# Mutations in a minibinder against a RimJ/RimL family N-acetyltransferase

The target is a bacterial RimJ/RimL family protein N-acetyltransferase.

Target sequence: MPICPGEIVTNALRLRRLRKTDTDAFIAMNADLNVMEFFPRPWSPEESKAALARIDQAFDERGFGIYAIEVSGIFGGIVGLSIPSFNAPFTPCVEILWRLTPPSWGKGYATAAAAAVLQTAFQSLPLEEVVSFASRNNVKSIRVMQKIGMRLDPHGDFDHPDVENPTLRPHVLYRISADHLRYM

Starting binder: MLSAEELAKLPGSAQTWYIFYISRPGKPPSLEEFEKLLELAKNDPAFVKKLKKKYRELGGEDDEDDE

Folding the sequences together gives this model.
């Protein structure tokens, strides 16, 4: 089975598997109201611990998953691939996602990390497409999607089935194909 | 084609096999790909029946099917 590497290194960032020692930083990031602005609610410590374990297990079982972003030896967030479990017209699929700690914002790290993950994914996996989606109000994440070469699906707008808050429910869908990266 | 909720119930390696080879637009899986999914799901007979039914619905050809 084709797999992604456990580590991706760029000049600015190290993307690595999540570690038990990331637990406190991961809890703090997911409890931060500014980080979690476009989520229904911030996460409890218990939810973050469960998510950390599931992320690590999913990476082993699927051969791809979510990395820790490390900036100069410090936890800066997460970036990676997932398989959404909800039904939508575009699922099943592989999504790319990211979440950064506030000290890591405004430095191009989400763009650099996400671009590295996409490049690695299309080189390592027989994927033809990766998607990303966000609340339509999440302008920062949408801008990152654009910067890494993803394109808006003009027919991809959807209401996220797991989101009850009507302000957050409307989402936009972006896509990128393996062929797009071949012409870079 | 399996829904995303149905896919999520399979082992992670089976999810990966399905994503890479069976969920490609407009293509049924090869018999070899389908047999690998059956091996990964063999501990759940109800899922095996669902996978065989979905495979036939996608236009896949089974050997002599016991269903």
């Amino acid at each position: 089975m084709p797999i992604c590497p456990g580590e991706i290194v760029t000049n600015a960032l190290r993307l690595r598997r999540l570690r038990k020692t990331d637990t406190d930083a991961f809890i703090a990031m997911n409890a931060d109201l500014n980080v979690m602005e476009f989520f229904p609610r911030p996460w409890s410590p218990e939810e973050s611990k469960a998510a950390l374990a599931r992320i690590d297990q999913a990476f082993d079982e699927r051969g791809f998953g979510i990395y820790a972003i490390e900036v100069s030896g410090i936890f800066g967030g997460i970036v990676g691939l997932s398989i959404p479990s909800f039904n939508a017209p575009f699922t099943p699929c592989v999504e790319i996602l990211w979440r950064l700690t506030p000290p890591s914002w405004g430095k191009g790290y989400a763009t650099a990390a996400a671009a590295a993950v996409l490049q690695t994914a299309f080189q390592s996996l027989p994927l033809e497409e990766v998607v990303s989606f966000a609340s339509r109000n999440n302008v920062k994440s949408i801008r990152v999607m654009q910067k890494i070469g993803m394109r808006l699906d003009p027919h991809g707008d959807f209401d996220h089935p797991d989101v009850e808050n009507p302000t957050l429910r409307p989402h936009v869908l972006y896509r990128i194909s393996a062929d797009h990266l071949r012409y870079m | 084609m399996l829904s995303a909720e149905e896919l999520a119930k399979l082992p992670g390696s089976a999810q990966t096999w399905y994503i890479f080879y069976i969920s490609r637009p407009g293509k049924p899986p090869s018999l070899e790909e389908f047999e690998k999914l059956l091996e990964l799901a063999k501990n759940d007979p109800a899922f095996v029946k669902k996978l065989k039914k979905k495979y036939r619905e996608l236009g896949g050809e089974d050997d002599e099917d016991d269903e």

All structures and outcomes are computed rather than measured, with each effect judged by comparing predicted interfaces.

Trial 1. On this prediction, G12->F with F20->A would make binding far weaker. In the parent, the best design so far, the binder's F20 in helix 2 rests against target F64, L125, P126 and L127, while its G12 grazes target E61 and R62. The variant cannot be placed with confidence. Alanine may leave the hydrophobic patch uncovered, and phenylalanine may not fit where glycine sits, but the effects cannot be separated. Neither mutation is kept.

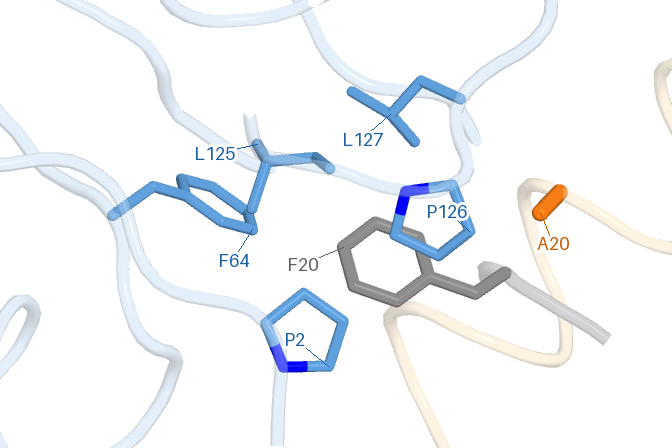
F20->A, with the old side chain gray, the new one orange, and target P2, F64, L125, P126 and L127 blue. Here and below, any dashes link polar atoms that lie close in one sampled model; the text counts only contacts that most of the models share.

Trial 2. Given T16->Y and Y21->M, both in helix 2, the model would expect greatly diminished binding. The parent's T16 lies against target M1, R62 and F64 and hydrogen-bonds to the R62 backbone, whereas its Y21 has no consistent partner. The variant has no reliable pose, but a plausible cause is that tyrosine is too long to put its hydroxyl where threonine does. The parent stays.

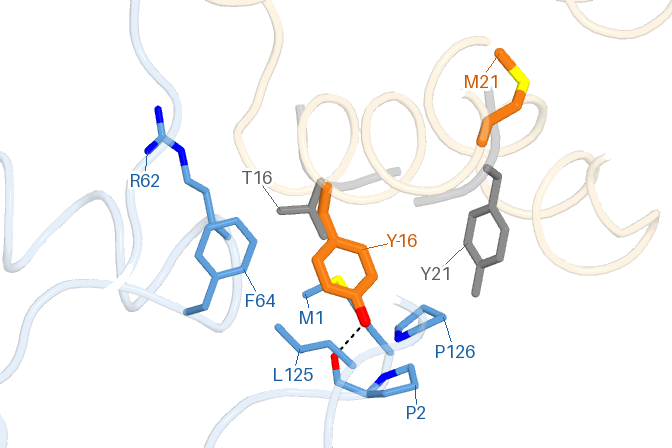
T16->Y and Y21->M, with target M1, P2, R62, F64, L125 and P126.

Trial 3. E5->Q with I19->Y is modelled as a probably worse binder. The binder's E5, in helix 1, touches target N87 and makes hydrogen bonds to it, including through the backbone. Its I19, in helix 2, sits on target I83, P92 and C93. How the variant docks is uncertain. A large, polar-tipped ring may suit that mostly nonpolar surface less than isoleucine, though losing the charge at position 5 could also matter. Both are dropped.

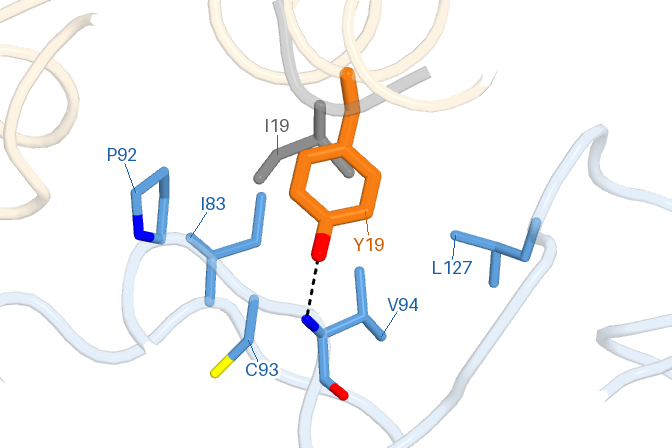
I19->Y, with target I83, P92, C93, V94 and L127.

Trial 4. For the variant with S3->I and E5->Y, predicted affinity stays about level with the parent's. In the binder's opening loop, I3 leans on target N87, which serine only brushes. Y5 keeps the backbone hydrogen bond to that asparagine but loses glutamate's other contacts with it. Binder A8 and Y21 also reach target S85 and P126, respectively. Gains and losses may cancel, and the parent is retained.

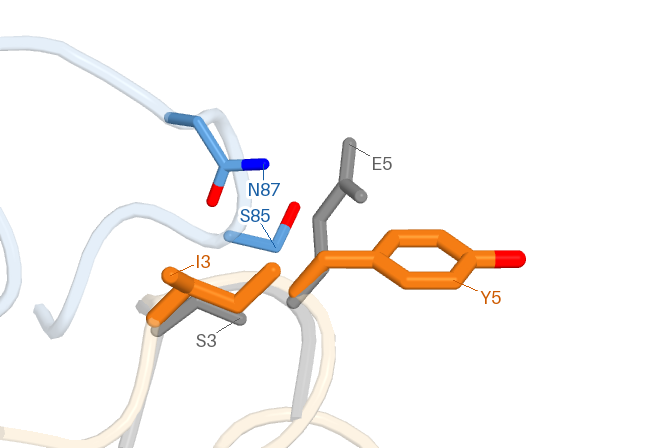
E5->Y and S3->I, with target S85 and N87.

Trial 5. The binder is altered by S13->Q and P25->S, both in helix 2, and its predicted grip tightens. Q13, like serine, touches target M1 and shares a backbone-to-backbone hydrogen bond with target E61. Neither residue at position 25 steadily meets the target, and binder L7 loses contact with target P92, so the contacts do not explain the gain. Replacing proline, which lacks a backbone NH, may steady the helix. Both mutations enter the parent.

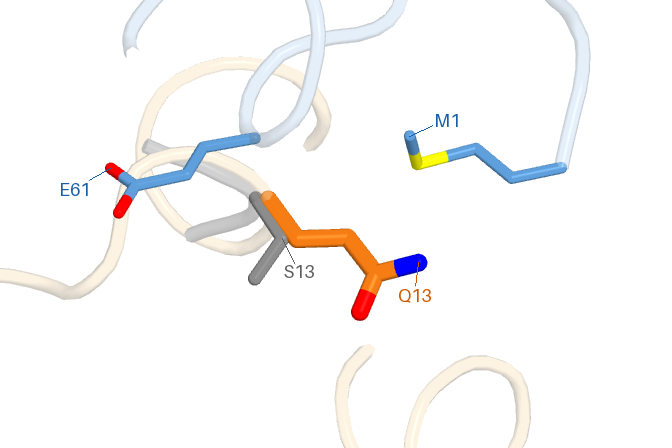
S13->Q, with target M1 and E61.

Trial 6. With M1->W and A4->Y, the binder is expected to bind far less avidly. The parent's own M1, in the opening loop, rests on target P92. Its A4, in helix 1, fits against target S85 and F86 and makes a backbone hydrogen bond to N87. No dependable pose emerges for the variant. So close an approach may leave little room for aromatic rings, although either mutation could be responsible. Neither is carried forward.

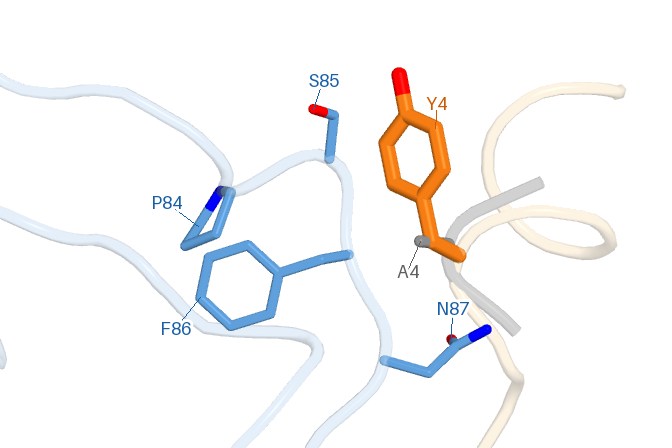
A4->Y, with target P84, S85, F86 and N87.

Trial 7. On this prediction, I19->P would make binding much weaker. The parent's isoleucine covers target I83, P92 and C93, and the variant has no trustworthy placement. Proline offers less nonpolar reach and interrupts backbone hydrogen bonding within helix 2, so it may disturb neighbouring contacts as well as its own. I19 stays.

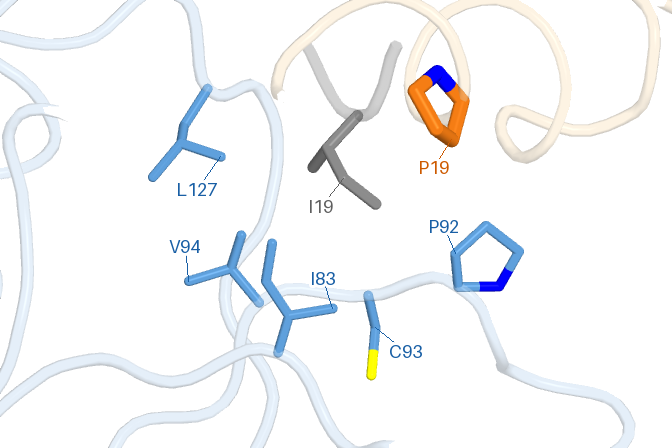
I19->P, with target I83, P92, C93, V94 and L127.

Trial 8. Given W17->I, the model would expect improved binding. The tryptophan, in helix 2, touches target M1, while isoleucine has no steady contact here. The gains appear in helix 1, where binder A4 moves from target F86 to P92, and binder E5 picks up packing and a backbone hydrogen bond with target N87. Removing the bulky indole may let the whole binder settle better against this target loop. I17 joins the parent.

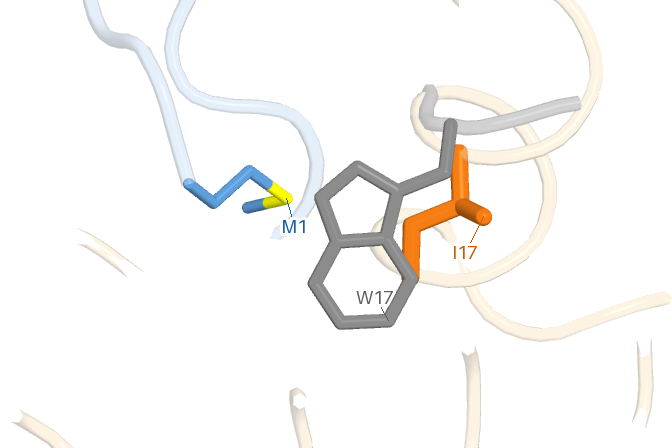
W17->I, with target M1.

Trial 9. I17->W with S23->R is computed to be a probably worse binder. The parent's S23, in helix 2, touches target L127 and hydrogen-bonds to the E128 backbone, whereas arginine bonds to the backbone of target P92. Binder W17 regains target M1 as binder Q13 loses it, and binder R24 meets target E128. Undoing the previous trial could account for the decline, so the cost of arginine itself is uncertain. The parent is unchanged.

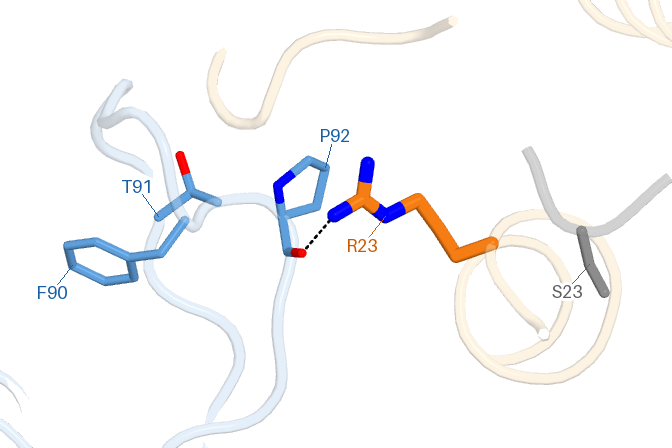
S23->R, with the old binder laid onto the new pose beside target F90, T91 and P92.

Trial 10. For the variant with Q15->Y and T16->Y, predicted affinity falls sharply. In the parent, both helix 2 residues hydrogen-bond to target R62, T16 to its backbone, and the threonine also contacts target M1 and F64. The variant's position is unresolved, but adjacent tyrosines probably cannot reproduce this compact polar arrangement. T16->Y is shared with trial 2, which makes it a suspect without isolating it. Both mutations are discarded.

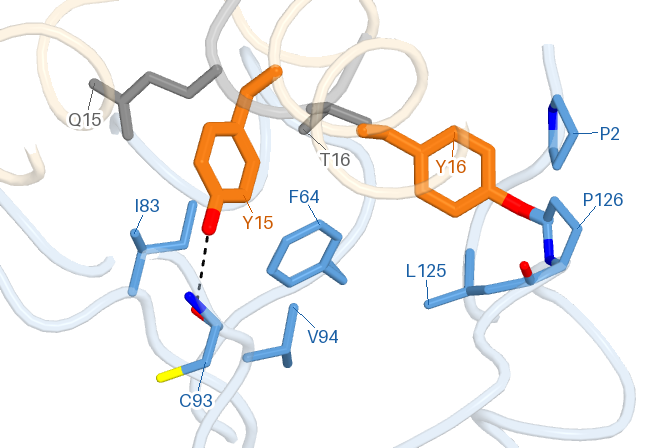
T16->Y and Q15->Y, with target P2, F64, I83, C93, V94, L125 and P126.

Trial 11. The binder is altered by F20->Q and K52->R, and its modelled grip loosens greatly. Binder F20 spans target P2, F64, L125, P126 and L127, of which glutamine keeps only P126. The helix 1 gains of trial 8 are reversed, although binder I22 now reaches target P92 and binder S23 bonds to the target's E129 backbone. Position 52, in helix 4, has no steady contact either way, so the likelier cause is a polar amide replacing a ring on a hydrophobic patch. The parent stands.

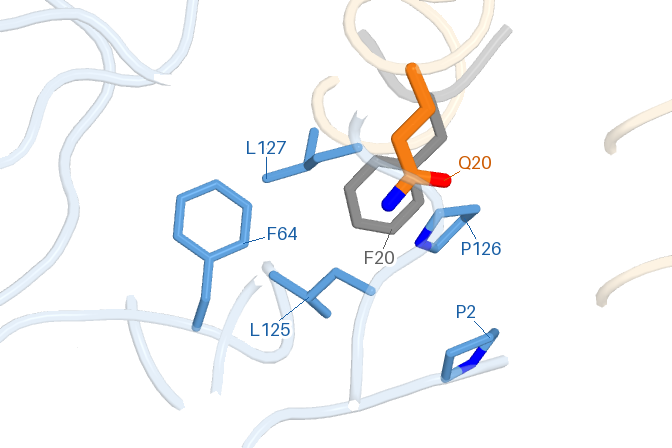
F20->Q, with target P2, F64, L125, P126 and L127.

Trial 12. With S25->P, the prediction is that the binder may well bind less avidly. Neither residue holds the target directly, but nearby binder S23 loses its hydrogen bond to the target's E128 backbone, while binder I22 gains contact with target P92. Proline may distort this stretch of helix 2. This lone reversal suggests that P25->S contributes to the gain in trial 5, and serine is kept.

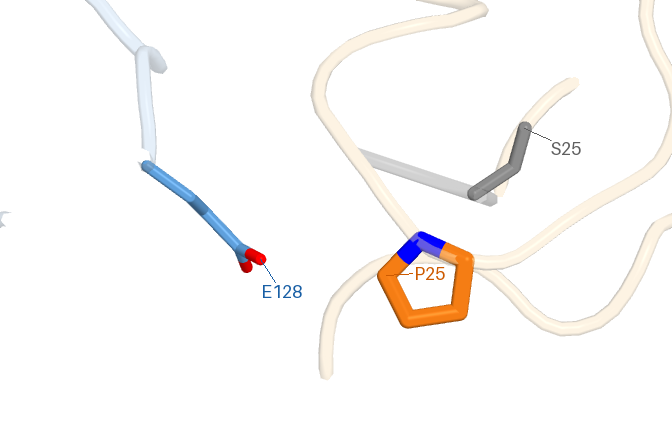
S25->P, with target E128.

Trial 13. On this prediction, S3->R with L51->I would make binding stronger. In the opening loop, arginine lies against target N87, which serine hardly reaches, and binder E5 adds a contact with target F86. Position 51, in helix 4, has no regular target partner before or after. The new contacts point toward R3, but isoleucine also reaches N87 in trial 4 without a net gain, and I51 could act through the fold. Both pass into the parent.

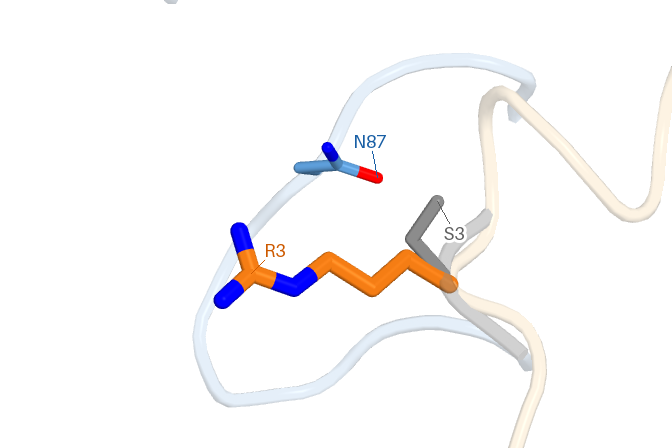
S3->R, with target N87.

Trial 14. Given E5->H and I19->W, the model would expect severely diminished binding. The parent's E5 contacts target F86 and N87 and hydrogen-bonds to the latter, while its I19 still covers target I83, P92 and C93. The variant yields no convincing complex. Since position 5 accepts tyrosine in trial 4, the likelier problem is that tryptophan is too large for position 19. Neither mutation is adopted.

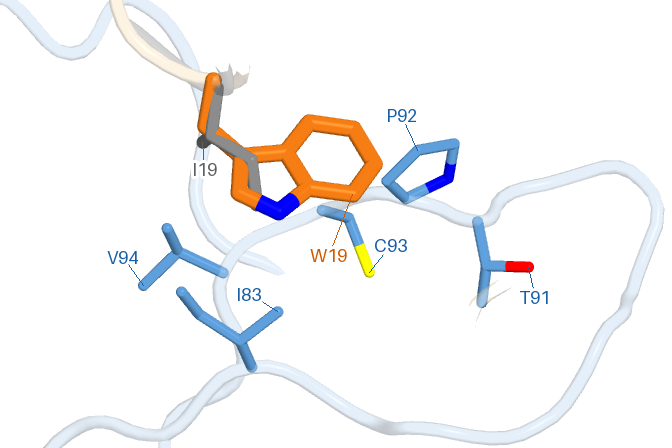
I19->W, with the variant laid onto the earlier design's pose beside target I83, T91, P92, C93 and V94.

Trial 15. T16->Y with S23->H is predicted to give a far worse binder. Y16 still touches target M1 and F64, but it leaves R62 and bonds to the target's P2 backbone instead. H23 rests on target E128 without serine's hydrogen bond or its L127 contact. Binder F20 loses target F64 and L125, which suggests that the larger side chains displace it from its patch. In helix 1, A4 gains target S85 and E5 loses target F86. The parent remains.

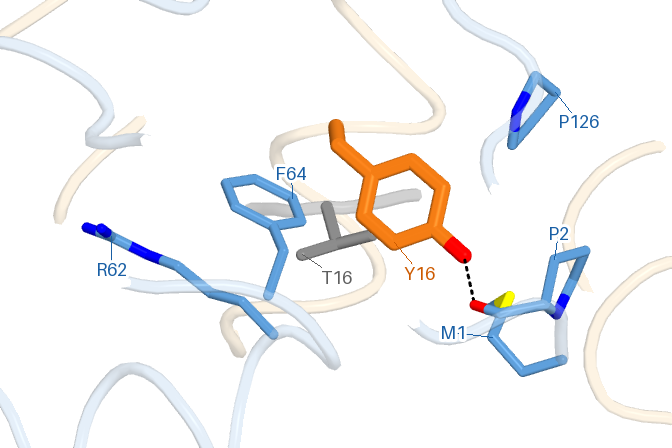
T16->Y, with target M1, P2, R62, F64 and P126.

Trial 16. For the variant with L2->V and S23->W, computed affinity falls relative to the parent. Binder loop position 2 only skims target P92 with either side chain. W23 lies on P92, giving up serine's hold on target L127 and E128, and binder T16 loses target F64. Binder R24 trades target P126 for a salt bridge with E129, while binder F20 and Y21 gain target M1 and P126, respectively. The bulky ring seems to shift helix 2 into a less favorable position despite these additions. Neither mutation is kept.

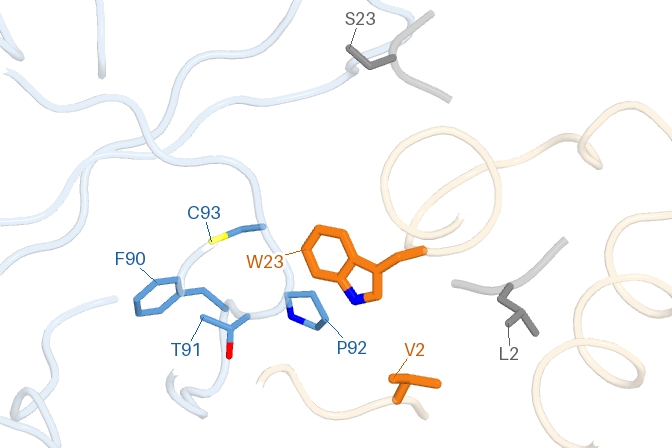
S23->W and L2->V, with the old binder laid onto the new pose beside target F90, T91, P92 and C93.

The best design overall is that of trial 13, which carries S3->R, S13->Q, W17->I, P25->S and L51->I. It is predicted to bind far better than the starting binder, with a confidently modelled interface.

Final binder: MLRAEELAKLPGQAQTIYIFYISRSGKPPSLEEFEKLLELAKNDPAFVKKIKKKYRELGGEDDEDDE

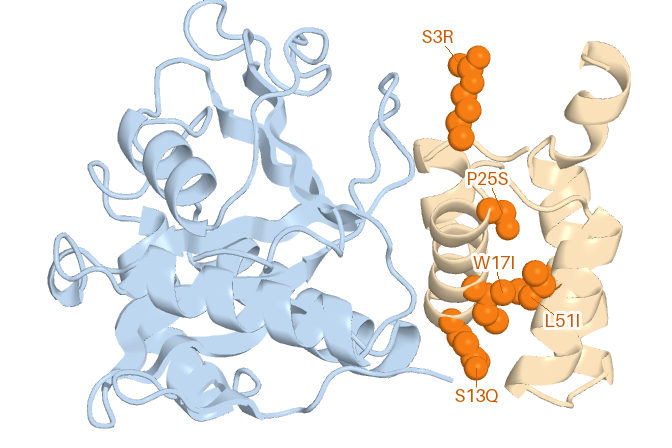
The whole final complex, with the target pale blue, the binder pale orange and the side chains that differ from the start as orange spheres.

The predictions favor an interface carried by binder positions 16, 19, 20 and 23, along one face of helix 2. They prefer phenylalanine at 20 for the hydrophobic patch of target F64, L125, P126 and L127, and an aliphatic isoleucine at 19 for target I83, P92 and C93. Small hydroxyl-bearing residues suit 16 and 23, which hydrogen-bond to the target backbone at R62 and E128, and binder Q15 adds another bond to R62.

The binder's N-terminal end holds the target loop around N87. The favored combination there is arginine at 3, a small residue at 4 and glutamate at 5, though position 5 shows some tolerance. Isoleucine is preferred to tryptophan at 17, where it touches target M1 in the final model, and serine is preferred to proline at 25.

The predictions argue against proline at 19 or 25, small or polar replacements for F20, and bulky rings at 4, 16, 19 and 23. The evidence on proline comes from single mutations, while the other warnings rest on paired ones and are less certain.